Client: How does a nanobody get a grip on a surface where greasy side chains sit among charged and polar ones, spread over strands, loops and helices? That is the problem at this site on a UTRA domain-containing protein from Gammaproteobacteria.

The target sequence: RQVLAFEVMPAPPAIASLLRIKIDERIYFSRRVRYVDGKPLMLEDSYMPVKLFRNLSLSHLEGSKFDYIEKECGIIISGNYETLPPVLADKQLARSMNVPEQTPLLRLTSLSYSDSGEFLNYSGMFRNASEYQVDYHLRGVQAQSPLA

The starting nanobody: QVQLQESGGGLVQAGGSLTLSCAVSGLNLDYAAGGWFRQAPGKEREFVAAIRWSSGSTYYTDSVKGRFTISRDNAKNTVFLQMNSLKPEDTAVYYCAAGYYVDDDLASDEKYYYYWGQGTQVTVSS

Predicted structure:
Amino acid sequence: RQVLAFEVMPAPPAIASLLRIKIDERIYFSRRVRYVDGKPLMLEDSYMPVKLFRNLSLSHLEGSKFDYIEKECGIIISGNYETLPPVLADKQLARSMNVPEQTPLLRLTSLSYSDSGEFLNYSGMFRNASEYQVDYHLRGVQAQSPLA
Amino acid sequence: QVQLQESGGGLVQAGGSLTLSCAVSGLNLDYAAGGWFRQAPGKEREFVAAIRWSSGSTYYTDSVKGRFTISRDNAKNTVFLQMNSLKPEDTAVYYCAAGYYVDDDLASDEKYYYYWGQGTQVTVSS
Repeated sequence: RQVLAFEVMPAPPAIASLLRIKIDERIYFSRRVRYVDGKPLMLEDSYMPVKLFRNLSLSHLEGSKFDYIEKECGIIISGNYETLPPVLADKQLARSMNVPEQTPLLRLTSLSYSDSGEFLNYSGMFRNASEYQVDYHLRGVQAQSPLA
Repeated sequence: QVQLQESGGGLVQAGGSLTLSCAVSGLNLDYAAGGWFRQAPGKEREFVAAIRWSSGSTYYTDSVKGRFTISRDNAKNTVFLQMNSLKPEDTAVYYCAAGYYVDDDLASDEKYYYYWGQGTQVTVSS
């Protein structure tokens, strides 16, 4: 996993709204890419409140952020709100993912929250749609009727 | 894209002085810190000095206190290291770094510095 960016900045208005923090309250922005066989598989942008994560470091971002949140910060992650909209790669995203512009991508968004209701992390993860597959098997609920 | 470009390294006699510069572009420095680290041949890279961009607060490793001064120019997004009374043990590649730390005791830990320059050689002859 390679970290492409890690900055502290005032929260953009949309991010402040999602994380339920004050406009211009500080957040960490990070951008990470995961490669498989030299090809970018996944690009992730992430936003985390500085107030909750005062010692977040590069080494935490090279590993598991959720381990940092739970094991170092002692915060219990209660759940996530997730979406998976399709998007077309713009110029910057296409360069980062090494694909042509307008390539179909999937964007998994995730908004994590603690057991006390605090929002911990908002992330958007871009994947190449041609290299991402979901298989599932739906089974019906069988109503049992009396045999007779 | 964040870029850090060091300059000012070179060869200097023991007891002499050098000023290192590091131009930082592509990074919002309001909450950032600048720092200098160095790596002598065969040694691990070690912390030299750091400055918080907004407040100007500075931190130094013990071996350079009183001899080195870190400063910054807000208008030019540039961090400087003034090195006086140089000794042969100061010989190293000096790296400019930028990052973020909330608490001051984290200033010397390189894992809080995300962006690094390519390094500039400082050689102090006896």

Consultant: It has to cover nonpolar surface without leaving buried polar groups short of partners. Every structure and outcome we discuss is a computed prediction, with no measurement behind it. Numbering runs sequentially along each chain, not by an antibody scheme. Each variant is made from, and compared with, the best design so far, which I call the template.

Client: What's the verdict on Y115K, in the binder's CDR3 loop?

Consultant: Unfavourable, with weaker predicted binding. The swap trades an aromatic ring for a flexible, positively charged chain. Neither the starting design nor this variant can be placed reliably on the target, so contacts offer no explanation. The starting design remains the template.

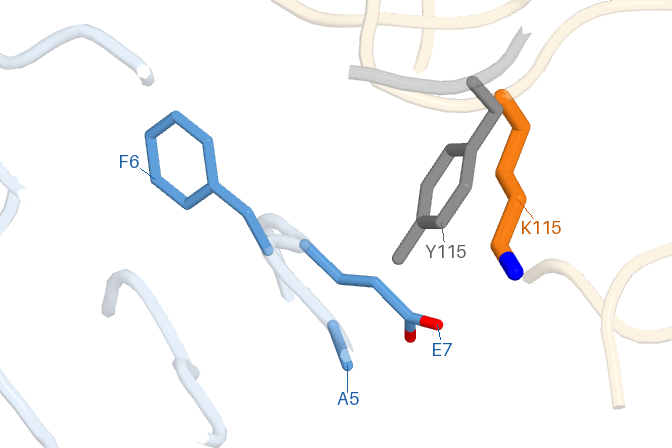
The Y115K swap, with the old side chain in gray, the new one in orange and target residues A5, F6 and E7 in blue. Only one of the repeated predictions is pictured each time, with dashes for its possible hydrogen bonds; a bond that most other predictions lack is treated as absent in the text.

Client: With Y31W/Y100H, would the binder hold the target more firmly?

Consultant: No, less firmly, the prediction says. The ring at 31 in CDR1 grows, while the one at 100 in CDR3 becomes smaller and more polar. There is still no dependable binding arrangement, and neither swap is kept.

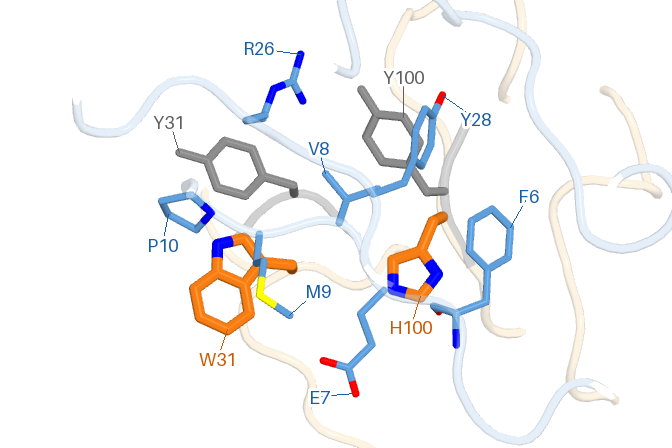
Y31W/Y100H, with target residues F6 to P10, R26 and Y28.

Client: What's the predicted effect of K111Q/Y112T on binding?

Consultant: Negative. CDR3 gives up a positive charge and an aromatic ring for neutral, polar side chains. With the binder's placement uncertain before and after, I can't trace the loss to a contact. The template stays as it is.

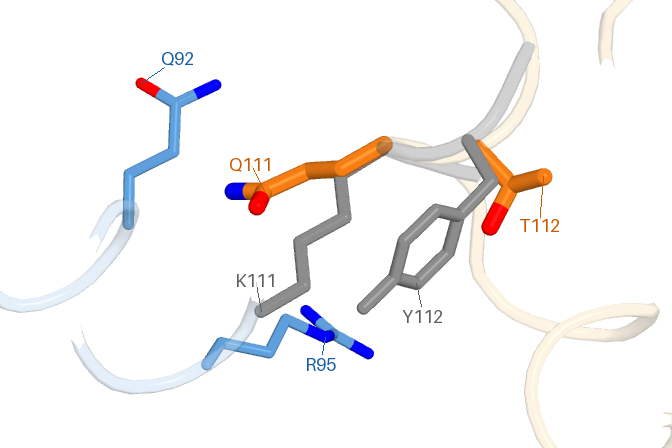
K111Q/Y112T, with the old binder laid onto the new pose and target residues Q92 and R95 drawn.

Client: Should I expect Y114P to leave binding intact, or change it?

Consultant: Expect a large change for the better. The binder now takes a well-defined position, with P114 in CDR3 resting against L58 on a target helix. Proline is compact and restricts the backbone, so it may help by shaping the loop, or simply by removing a tyrosine that fits poorly. This variant becomes the template.

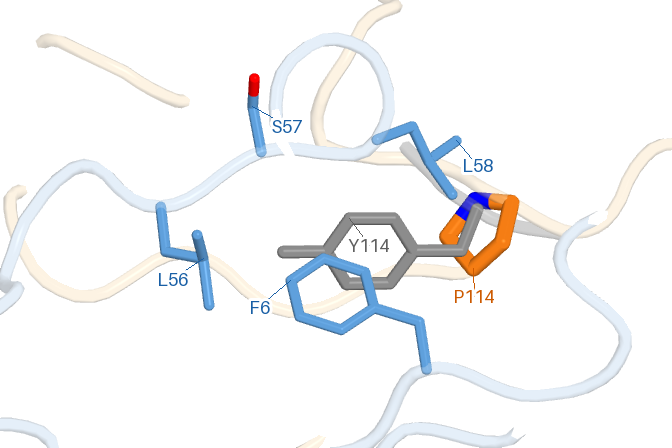
Y114P, with target residues F6, L56, S57 and L58.

Client: Is Y100F expected to enhance affinity or reduce it?

Consultant: Expected to reduce it sharply. In the template, the binder's Y100 lies along the target strand at F6, E7 and V8. Removing just its hydroxyl leaves no reliable placement. That is hard to explain from the contacts, which show no hydrogen bond from this hydroxyl to the target. The template keeps Y100.

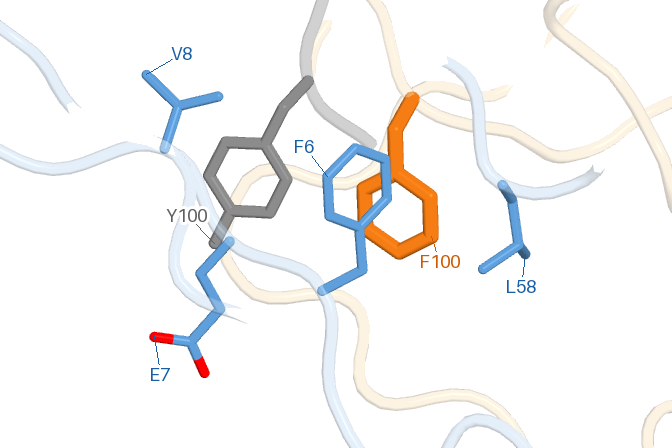
Y100F, with target residues F6, E7, V8 and L58.

Client: If Y31R/Y100F went into the binder, would the complex be more or less stable?

Consultant: Much less stable, as modelled. The binder's Y31 covers target V8, M9, P10 and R26, next to the stretch under Y100, and with both swaps the docking becomes uncertain. Arginine may be a poor match for a largely nonpolar patch bordered by another arginine. But Y100F is already very damaging alone, so Y31R's share is unknown. Both are dropped.

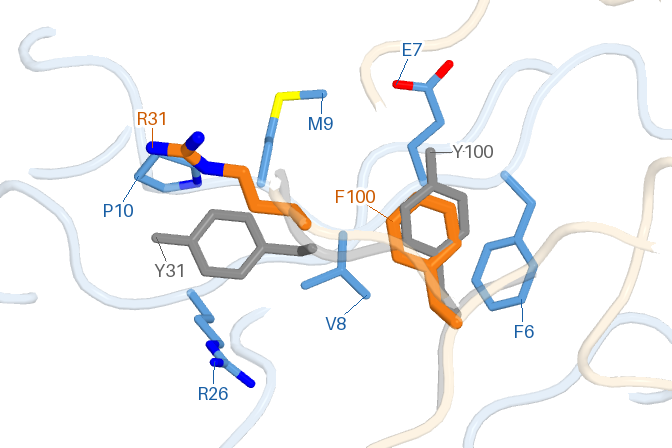
Y31R/Y100F laid onto the earlier design's pose, with target residues F6 to P10 and R26.

Client: What's the verdict on Y101F/P114A?

Consultant: Favourable: predicted binding improves. The binder's residue 101, in CDR3, has no consistent contact with the target as either tyrosine or phenylalanine, and A114 sits against target L58 as proline does. The contacts don't reveal the source of the gain, though they suggest that proline's rigid ring is dispensable. Both swaps enter the template.

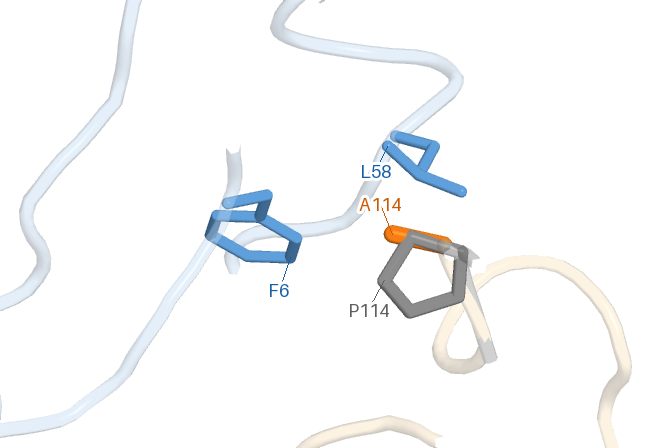
P114A, with target residues F6 and L58.

Client: Would Y31N/D103Q give the binder a firmer hold?

Consultant: No, a far weaker one is predicted. Asparagine is small and polar compared with the ring covering target V8, M9, P10 and R26. In CDR3, glutamine removes the charge with which D103 forms a salt bridge to target R54. Either loss could explain why the variant has no convincing placement, and the template is unchanged.

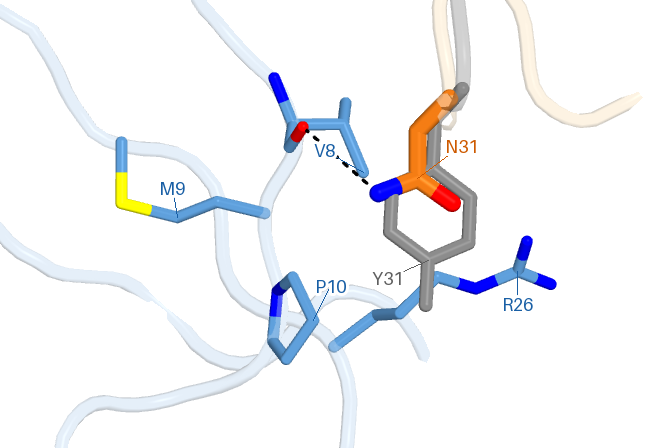
Y31N, with target residues V8, M9, P10 and R26.

Client: Briefly, what's the effect of Y31R/L106S on binding?

Consultant: Strongly negative, by prediction. The binder again loses its Y31 ring, and L106 in CDR3, which leans on target N55, shrinks to a polar serine. No clear binding arrangement survives. Lost packing surface is a plausible cause, but I can't divide the blame. Neither swap goes forward.

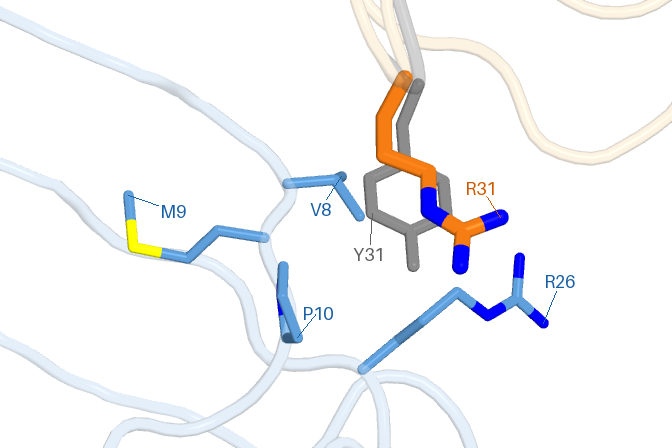
Y31R laid onto the earlier design's pose, with target residues V8, M9, P10 and R26.

Client: Should I expect V102D to change binding or leave it intact?

Consultant: Expect it to change greatly, for the worse. The binder's V102, in CDR3, nestles against target V50 and R54. Aspartate forms salt bridges with target R26 and R54 and still lies against R54, but it loses V50 and the binder shifts. The bridge from binder D103 to R54 disappears, as does the contact between binder Y100 and target E7.

The new charge pairs apparently don't repay the cost of stripping water from a carboxylate and disturbing its neighbours. The template keeps valine.

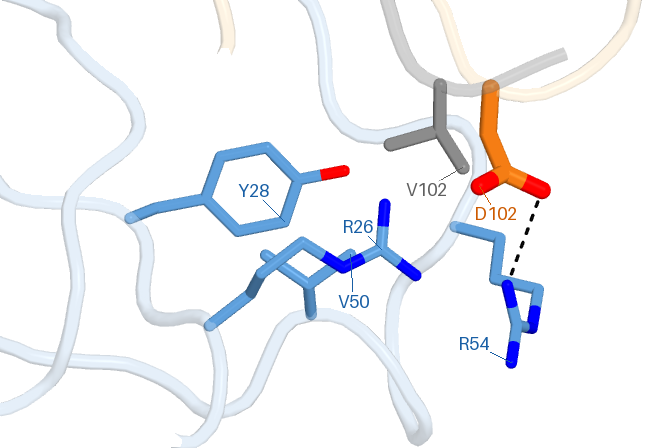
V102D, with target residues R26, Y28, V50 and R54.

Client: Is Y100I/K111N expected to be affinity-enhancing or affinity-reducing?

Consultant: Expected to be enhancing. The binder's I100 keeps the contacts with target F6, E7 and V8 and also reaches Y28. Its N111 retains lysine's backbone-to-backbone hydrogen bond with target L58 and adds a hydrogen bond to S59.

A branched aliphatic chain may fit the strand surface better, and a short amide suits a serine partner, but either swap could carry the gain. Despite the Y100F result, position 100 evidently can do without a hydroxyl. Both swaps join the template.

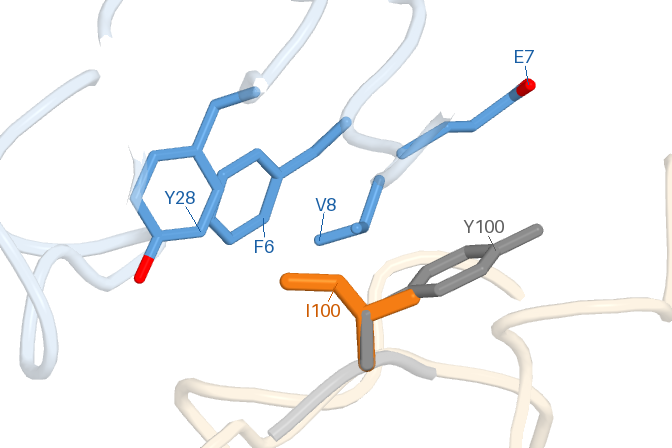
Y100I, with target residues F6, E7, V8 and Y28.

Client: If D103G/A114Y went in, would the complex be more or less stable?

Consultant: Far less stable, in the prediction. The binder's G103 only grazes target R54, so the salt bridge is gone. Its Y114 touches target F6 as well as L58, and hydrogen-bonds to the L58 backbone. Elsewhere, though, binder L27 in CDR1 loses target E7, and I100 loses target F6 and V8.

The bulky tyrosine may push the binder off the strand, or glycine may loosen the loop by removing its charged anchor. Local gains can accompany a poorer interface overall. The template stands.

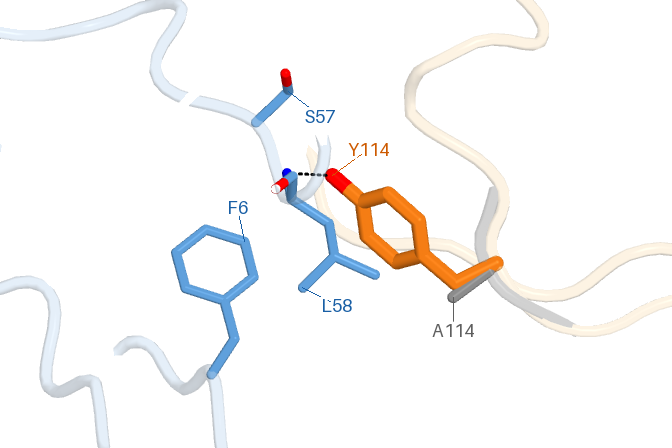
A114Y, with the old binder laid onto the new pose and target residues F6, S57 and L58 drawn.

Client: What's the verdict on Y31Q/Y113F?

Consultant: Very unfavourable, with much weaker computed binding. The binder's Y113, in CDR3, only brushes target L58, whereas Y31 covers the patch from V8 to P10 and R26. The variant can't be placed with any assurance. I suspect the trade of a flat ring for a flexible amide at 31, although Y113F could affect the loop itself. Neither is retained.

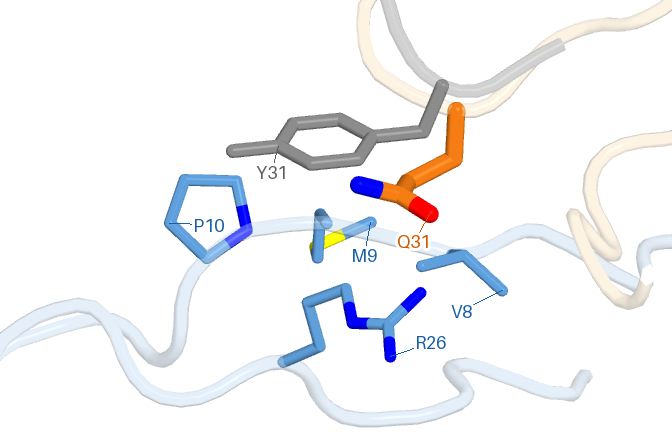
Y31Q laid onto the earlier design's pose, with target residues V8, M9, P10 and R26.

Client: With E110L/A114L, would the binder hold on more firmly?

Consultant: Yes, more firmly, as modelled. Where the binder's A114 meets only target L58, L114 reaches V3, A5, F6 and L58, a nonpolar cluster spanning strand and helix. Binder residue 110, also in CDR3, merely skims L58 before and after. The gain comes despite a lost hydrogen bond from binder Y115 to the target's F6 backbone.

Leucine filling that cluster is the likeliest explanation, though removing the charge at 110 may contribute. Both swaps go into the template.

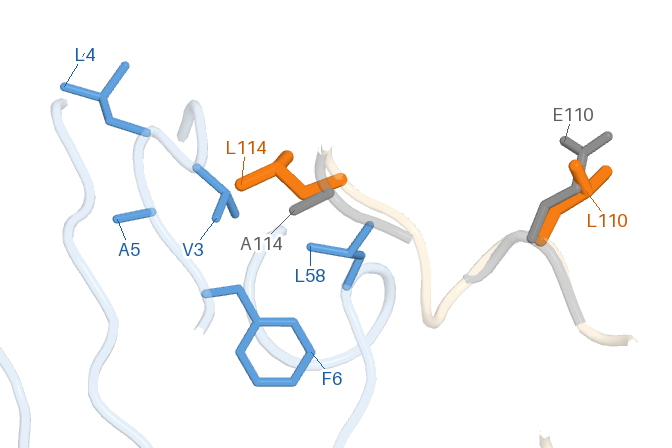
E110L/A114L, with target residues V3, L4, A5, F6 and L58.

Client: In a word or two, what's the effect of Y31W/Y113D on binding?

Consultant: Strongly negative, the prediction says. Tryptophan puts a larger ring where the binder's Y31 meets target V8, M9, P10 and R26, and aspartate puts a charge where Y113 lightly touches target L58. The binder no longer has a well-defined position. Crowding or an ill-placed charge could be responsible, and both swaps are discarded.

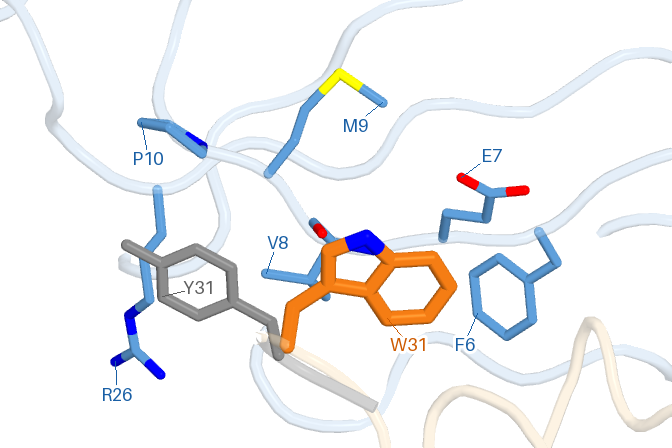
Y31W laid onto the earlier design's pose, with target residues F6 to P10 and R26.

Client: Which design comes out best overall?

Consultant: The one carrying Y100I/Y101F/E110L/K111N/Y114L relative to the start. It is predicted to bind far better than the starting nanobody, and its interface is modelled with confidence.

Its sequence: QVQLQESGGGLVQAGGSLTLSCAVSGLNLDYAAGGWFRQAPGKEREFVAAIRWSSGSTYYTDSVKGRFTISRDNAKNTVFLQMNSLKPEDTAVYYCAAGIFVDDDLASDLNYYLYWGQGTQVTVSS

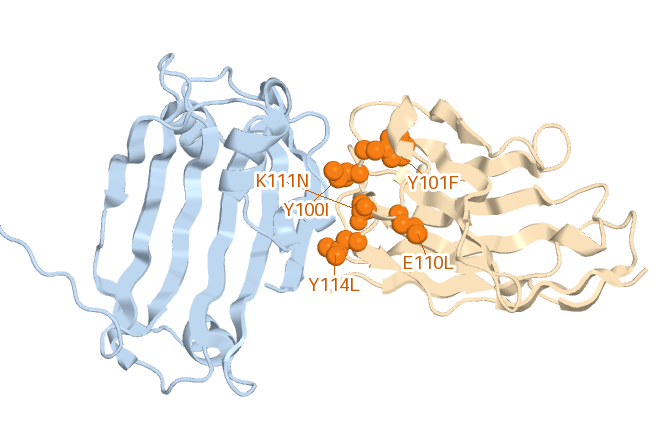
The whole final complex, with the target in pale blue, the binder in pale orange and side chains that differ from the start as orange spheres.

Client: So what does this target want from a binder?

Consultant: The predictions favour medium-sized aliphatic side chains on its nonpolar patches: binder I100 against target F6 to V8 and Y28, V102 against Y28, V50 and R54, and L114 against V3, A5, F6 and L58. In CDR1, L27 meets target E7, and Y31 covers V8 to P10 and R26. Every variant replacing that tyrosine fares worse, though each also carries another swap.

Along the target's loop and adjoining helix, they favour matched polar partners. Binder D103 pairs with target R54, N111 hydrogen-bonds to S59 and the L58 backbone, and Y112 bonds to the N55 backbone while lying across N55 to S57. Binder L106 adds packing against N55.

They argue against aspartate at 102, even with arginines nearby, and against phenylalanine at 100. Tyrosine at 114 also looks unsuitable. With less certainty, since the swaps come in pairs, they discourage removing the charge at 103 or replacing the tyrosines at 31 and 113.